# Editing a nanobody against an alpha-L-arabinofuranosidase domain protein

The target is the alpha-L-arabinofuranosidase C-terminal domain-containing protein of Alteriqipengyuania lutimaris.

Target sequence: MPLVDVSVARGEDGKLIVSLINLSPDTSARVTTNLEGTASGRIITGPELDTHNTFDNPERITPAPYTARSRGGELVFDLPAKSLVVVTID

Starting nanobody, numbered sequentially along the chain: QVQLVESGGGLVQPGGSLRLSCVASGFTSDDDITNWFRQAPGKEREFVAGVDGRRNIEYYADSVKGRFTVSRDDAKNTVYLQMNSLKPEDTGVYYCKRDLKRSGEVLWGQGTQVTVSS

Predicted structure:
């Protein structure tokens, strides 16, 4: 299956929800969009994406804030290796 | 049943251009998402570019930004990938994937070969 993928949906309030995943074990990815506005949400990185054993070690799941703001008609997402970004666009 | 068929691949010299087509047959929605991927021999399938349905949101991997453009023709139920300034590194099988909003299904085409070589 692909290592990087992008999905866009609309939430109940009509705002766009963008999900980006990078399953590469050691390579970051950059995705450039024509979105305008501010993306805000969460990023999940590292062992949380690799392990079925999150029940054995729940502190490994540490979502962090993620924000990005458009410039010049482009909104750019930087995806570290082994990351999932889920944001809403305002 | 919905099917996706890619076409437009071929052999081209570095610096050349190709336009790929992803034609969907069957019942689809104007807010479906279509993403392009490529796979070189011995490598994982990688995201290239995509377009979100109604809002015409375009997104590109950094490696193709400025060289590739996605577009759509809803009357023909077709999504295009215009590839300019092609490099040998762009060689691979190109696949389209369509996320059908009405049914929740994810569909893949069979792929079209692009070869960039002198």
């Amino acid at each position: 299956m692909p290592l990087v993928d992008v999905s866009v949906a609309r939430g109940e309030d009509g705002k766009l929800i963008v999900s980006l995943i990078n399953l590469s074990p050691d390579t970051s990815a950059r995705v450039t969009t024509n979105l305008e506005g501010t993306a805000s949400g969460r990023i999940i990185t590292g062992p949380e994406l690799d392990t079925h054993n999150t029940f054995d070690n729940p502190e490994r799941i540490t979502p962090a804030p993620y924000t990005a703001r458009s410039r010049g008609g482009e909104l750019v997402f930087d995806l570290p290796a082994k990351s999932l970004v889920v944001v809403t666009i305002d | 049943q919905v099917q996706l068929v890619e076409s437009g691949g071929g052999l081209v010299q570095p610096g050349g251009s190709l336009r790929l087509s992803c034609v969907a047959s069957g019942f689809t929605s104007d807010d479906d998402i279509t993403n392009w991927f490529r796979q070189a021999p011995g490598k994982e399938r990688e995201f290239v570019a995509g377009v979100d349905g109604r809002r015409n949101i375009e997104y590109y991997a950094d490696s193709v930004k400025g060289r590739f453009t996605v577009s759509r023709d809803d009357a023909k139920n077709t999504v295009y990938l215009q590839m300019n300034s092609l490099k040998p590194e762009d060689t691979g099988v190109y696949y389209c994937k369509r996320d059908l909003k009405r049914s929740g299904e994810v569909l893949w085409g069979q792929g079209t070969q692009v070869t960039v070589s002198s």

All structures and binding effects described here, however plausible, are computed predictions and have not been measured.

1. Under the paired edits R55N and Y59K, both in the binder's CDR2, interaction with the target is predicted to be strongly disfavoured. Originally, R55 lies against target L16, near the like charge of target R10, while Y59 covers target V6, V8 and T33. The variant cannot be placed reliably, though a charged lysine among those valines is a plausible cause. The starting design remains the template, the best design so far and the basis for the next round.

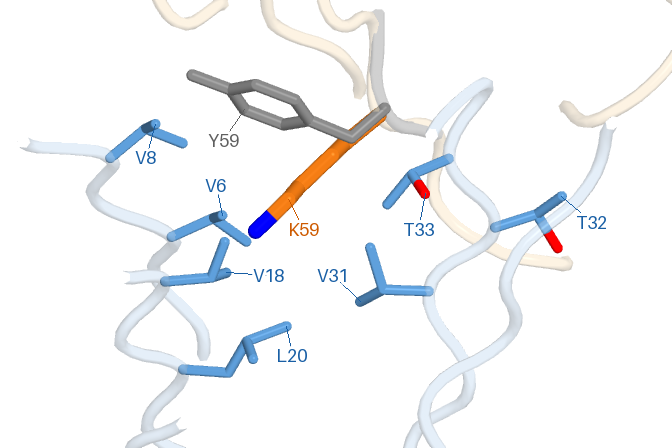
Y59K laid onto the earlier design's pose, with the old side chain gray, the new one orange and target residues, including V6, V8 and T33, blue. Throughout, dashed lines are the polar contacts of just the one model drawn; the discussion ignores those that don't recur across predictions.

2. The modelled grip of the K101R variant on the target loosens. Arginine keeps the hydrogen bond that this CDR3 lysine makes to the backbone of target V8, but binder D52 loses its contact with V8. The bulkier charged group may disturb its surroundings, so lysine stays.

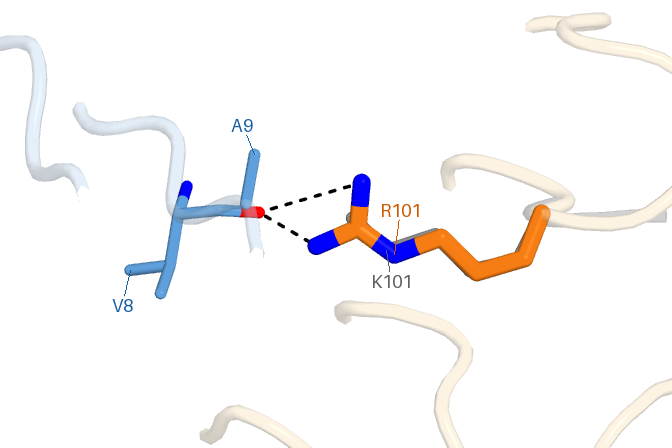
K101R beside target V8 and A9.

3. With I33V in CDR1, the binder is expected to bind about as well as the template. Both side chains rest against target V8, which suggests that the extra carbon of isoleucine adds little. The edit is not carried forward.

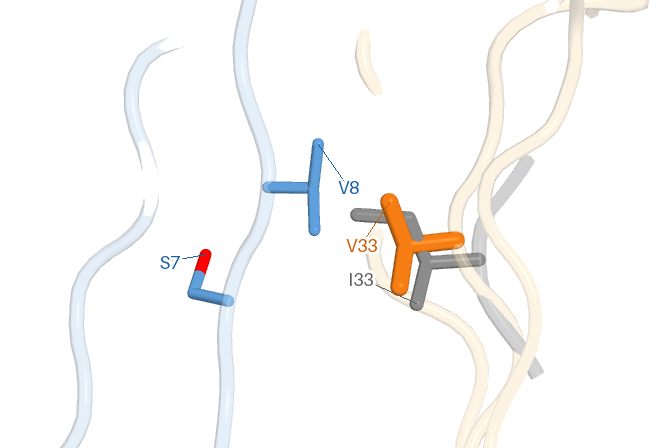
I33V with target S7 and V8.

4. With N35S and Y59A, the predicted hold on the target loosens. In CDR1, N35 hydrogen-bonds to target D5 and the backbone of V6, whereas serine finds no lasting partner. Alanine only grazes target V31, T32 and T33, and binder F47 and D52 lose touch with target V31 and V8, respectively. Both edits remove contacts, so neither can be singled out, and both are dropped.

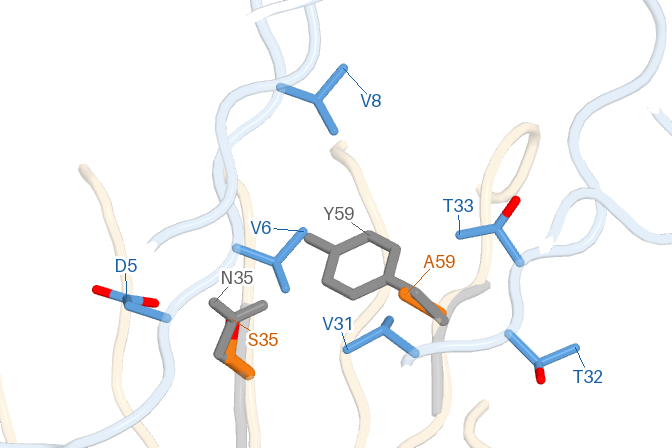
Y59A and N35S among target D5, V6, V8 and T33.

5. Computed binding under E58G is severely impaired. In CDR2, E58 lies against target N34 and is tied to it by backbone hydrogen bonds; the glycine variant yields no dependable model of the complex. Glycine could form those bonds in principle, but its flexibility may leave this stretch poorly organised for them.

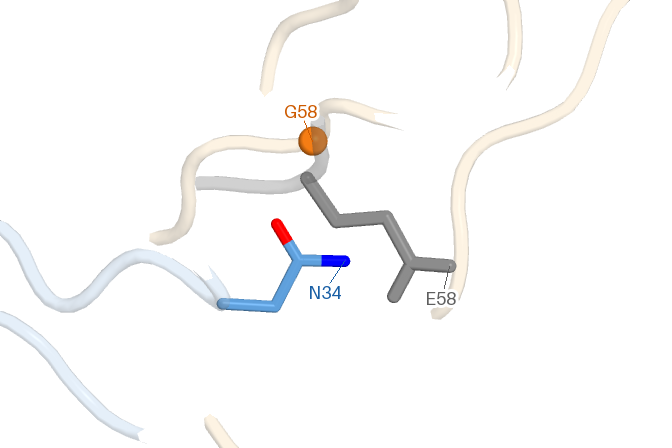
E58G next to target N34.

6. Consider E58V. Relative to the template, predicted affinity is raised, and this variant becomes the template. Valine retains the same backbone bonds and packing with target N34, so the contacts do not explain the gain. One possibility is that a beta-branched residue steadies an extended backbone suited to this pairing.

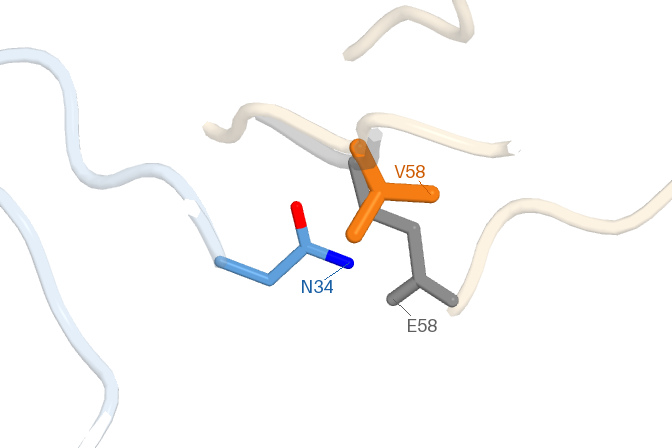
E58V next to target N34.

7. Under I57E with V58I, interaction with the target is expected to be heavily disfavoured. Binder I57 normally nestles against target L16 and L35, with V58 alongside target N34. No trustworthy pose emerges for the variant. A carboxylate between leucines seems the likelier problem, although this round cannot separate the edits.

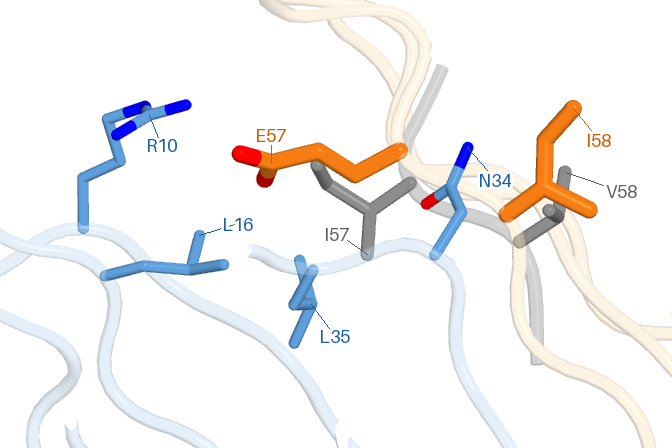
I57E and V58I with target R10, L16, N34 and L35.

8. The predicted grip of the K101V variant loosens sharply. The lysine's hydrogen bond to the backbone of target V8 disappears, and the short, nonpolar valine makes no stable contact instead. That bond is unlikely to be the whole explanation, since arginine keeps it and still falls behind lysine.

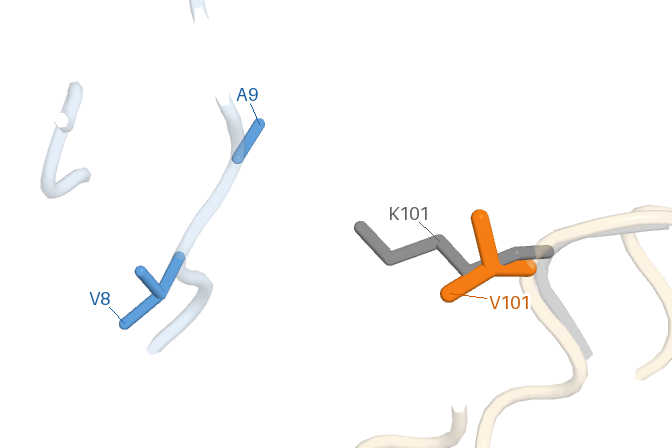
K101V beside target V8 and A9.

9. Given D52G and Y59S, the binder is modelled as binding more loosely. Glycine gives up the contact of D52 with target V8, and serine merely brushes the patch around target V6 and T33 where tyrosine sits. Binder I33 also leaves target S7. Lost packing plausibly outweighs any relief as binder R55 parts from target R10, and the template stands.

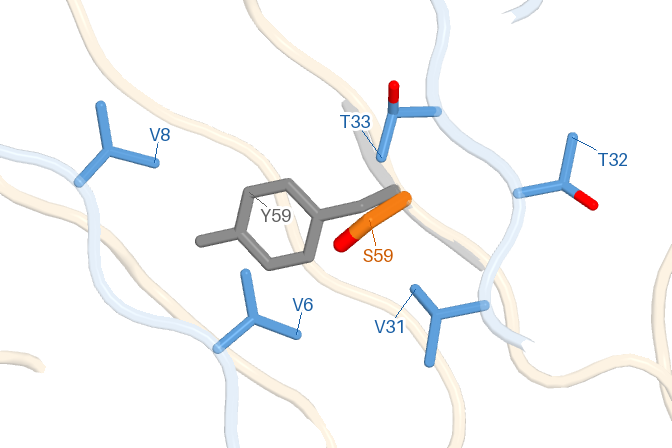
Y59S facing target V6, V8, V31, T32 and T33.

10. With D52N, the computed hold on the target tightens, and the edit joins the template. This CDR2 residue still touches target V8 and now also hydrogen-bonds to its backbone, perhaps because an amide can donate a bond where a carboxylate cannot. Nearby, binder Y59 gains contact with V8, while binder K101 loses its bond to that residue.

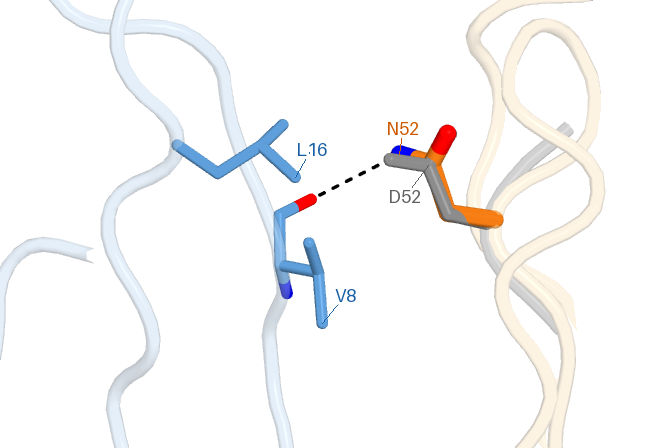
D52N with target V8 and L16.

11. Predicted binding under R55K plus Y59I is greatly impaired. Lysine keeps a positive charge near target R10 but loses the packing that arginine has against it. Isoleucine reaches target V6, V31 and T33 but misses V8, which binder I33 also releases. A branched aliphatic group may be a poor substitute for a ring here, though either edit could be responsible.

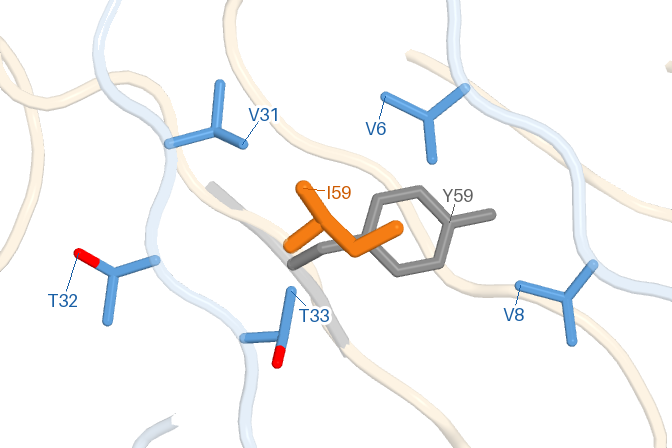
Y59I facing target V6, V8, V31, T32 and T33.

12. Consider Y59F. Modelled affinity is raised, giving a new template. Phenylalanine keeps the tyrosine's contacts with target V6, V8 and T33 and adds V18 and V31. Removing the hydroxyl probably lets the ring settle into this valine-rich patch. Elsewhere, binder I33 shifts from target V8 to V6, and the bond to the V8 backbone passes from binder N52 back to K101.

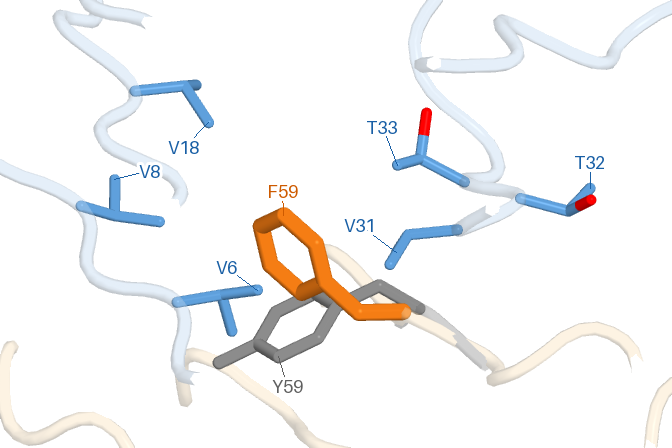
Y59F among target V6, V8, V18, V31 and T33.

13. Under N52F with K97Q, interaction is predicted to be favoured, and both edits enter the template. F52 spans target V8 and L16, whereas asparagine touches only V8; binder R55 and I57 withdraw from L16. Binder D31 now meets target R10, and binder R54 no longer holds a like charge near it. In CDR3, Q97 trades the lysine's salt bridge with target D5 for a glancing contact. The new packing may outweigh that loss, but neither edit is tested alone.

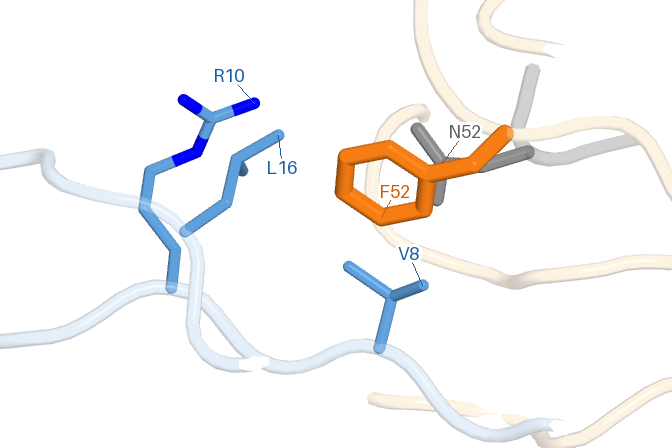
N52F with target V8, R10 and L16.

14. The computed grip of the F52L variant loosens. Leucine still reaches target V8 and L16, but binder D31 no longer rests on target R10. Hydrophobic character alone seems insufficient to match the broad, flat ring, and phenylalanine stays.

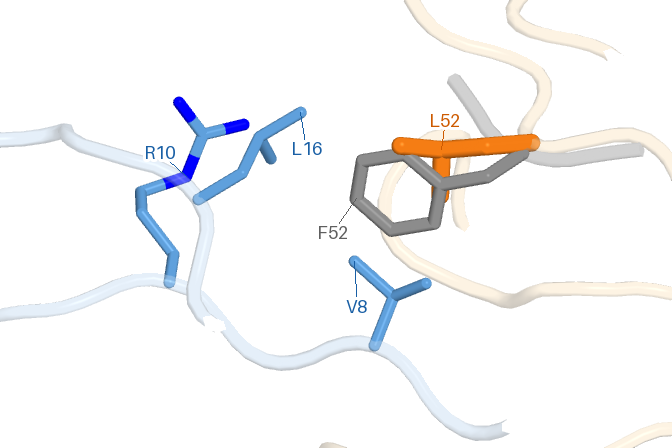
F52L with target V8, R10 and L16.

15. With D99S in CDR3, the binder is predicted to bind much like the template. Serine loses the aspartate's hydrogen bond to target S7, while binder I33 picks up target V8. Either the bond is worth little or the new contact offsets it. The template keeps D99.

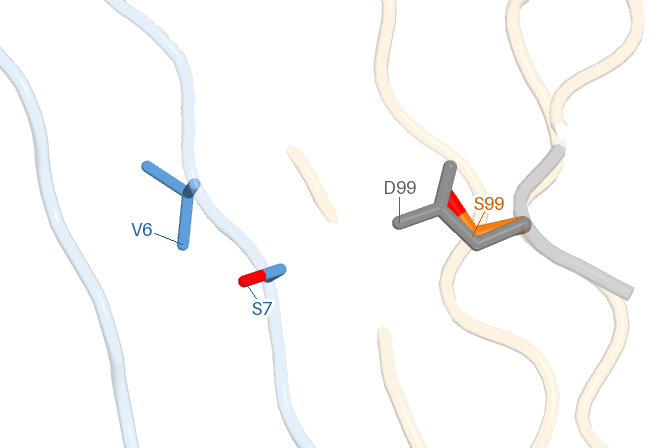
D99S near target V6 and S7.

16. With the reversion F59Y, the modelled hold on the target loosens greatly. The ring loses target V18 and V31, mirroring round 12 and supporting the idea that a hydroxyl is unwelcome there. Binder D31 also leaves target R10, and binder I33 moves from target V6 to V8. Renewed contact between binder I57 and target L16 does not compensate.

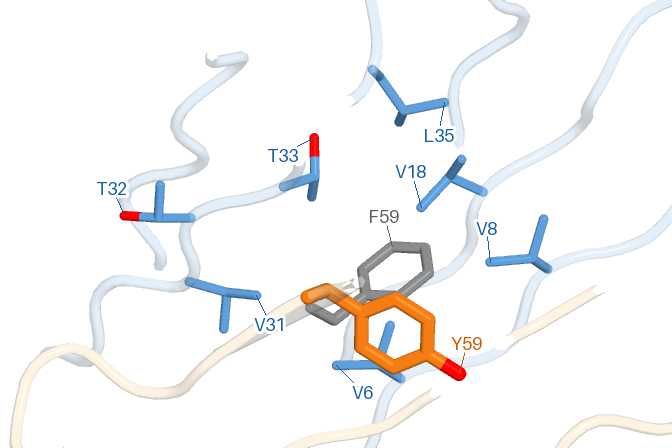
F59Y among target V6, V8, V18, V31 and T33.

17. Binding under F52V is expected to be strongly impaired. Valine touches target V8 but falls short of L16, which binder I57 takes up. Binder D31 and I33 lose target R10 and V6, respectively. The order of phenylalanine, then leucine, then valine suggests that size and reach matter among nonpolar residues here.

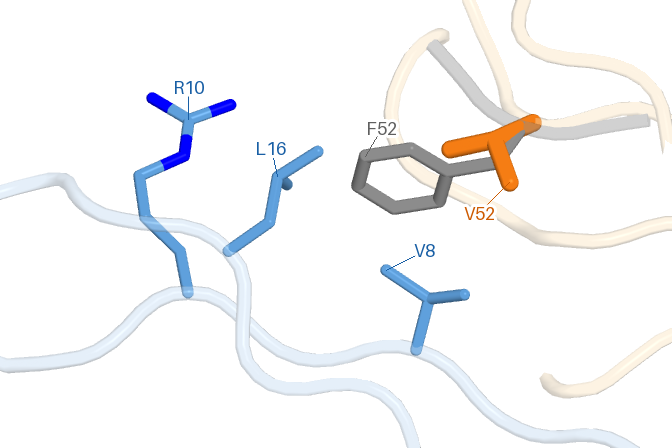
F52V with target V8, R10 and L16.

18. Consider N35L. Predicted affinity is neither appreciably raised nor lowered, and the template is retained. Leucine exchanges the hydrogen bonds to target D5 and the V6 backbone for nonpolar contact with V6, while binder I33 gains target V8. Packing appears able to replace the polar contacts at this position.

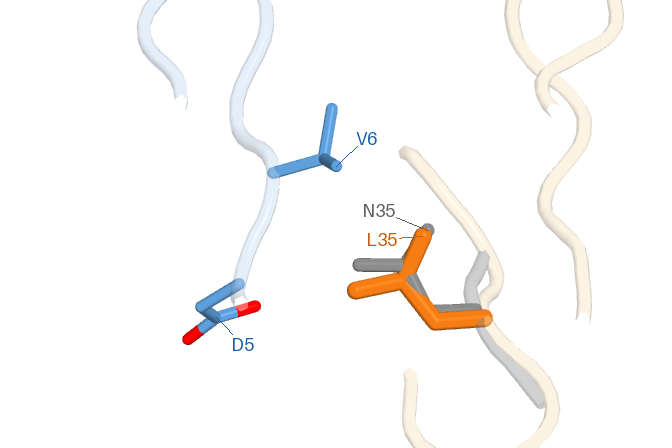
N35L beside target D5 and V6.

The best design carries D52F (by way of asparagine), E58V, Y59F and K97Q. It is predicted to bind far better than the starting nanobody, and its interface is modelled with confidence.

Final sequence: QVQLVESGGGLVQPGGSLRLSCVASGFTSDDDITNWFRQAPGKEREFVAGVFGRRNIVFYADSVKGRFTVSRDDAKNTVYLQMNSLKPEDTGVYYCQRDLKRSGEVLWGQGTQVTVSS

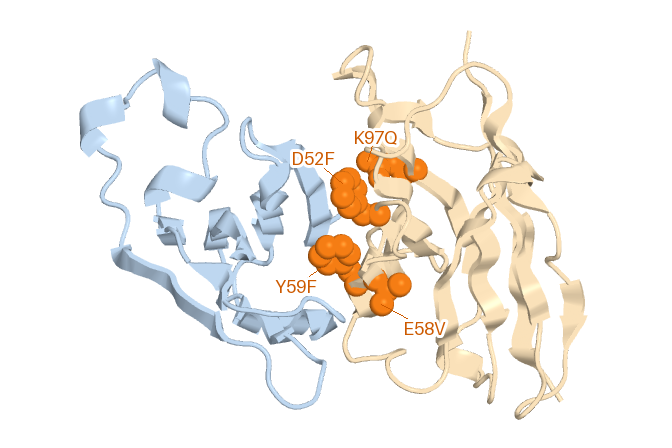
The whole final complex, with the target pale blue, the binder pale orange and the side chains that differ from the start as orange spheres.

The predictions favour a binder whose CDR2 covers the target's hydrophobic strands with nonpolar rings. Binder position 59 does best with phenylalanine, against target V6, V8, V18, V31 and T33. Position 52 also prefers phenylalanine, bridging target V8 and L16. Valine is the best residue tried at position 58, where the backbone pairs with target N34, and isoleucine at 57 supplies a nonpolar partner for target L35.

Around this core, the unedited framework lays F47 on target V4, V6 and V31, pairs the backbones of Y60 and D62 with target T32 and R30, and links K65 to target E74 by a salt bridge. Binder positions 33, 35 and 99 tolerate the single edits tried. Lysine is preferred at 101 where tested, although it makes no steady contact in the final model.

The predictions argue against a ring hydroxyl at binder position 59, smaller aliphatic residues at 52, glycine at 58, and arginine or valine at 101. Small, branched or charged residues at 59 and a negative charge at 57 also look unfavourable, though that evidence comes only from paired edits.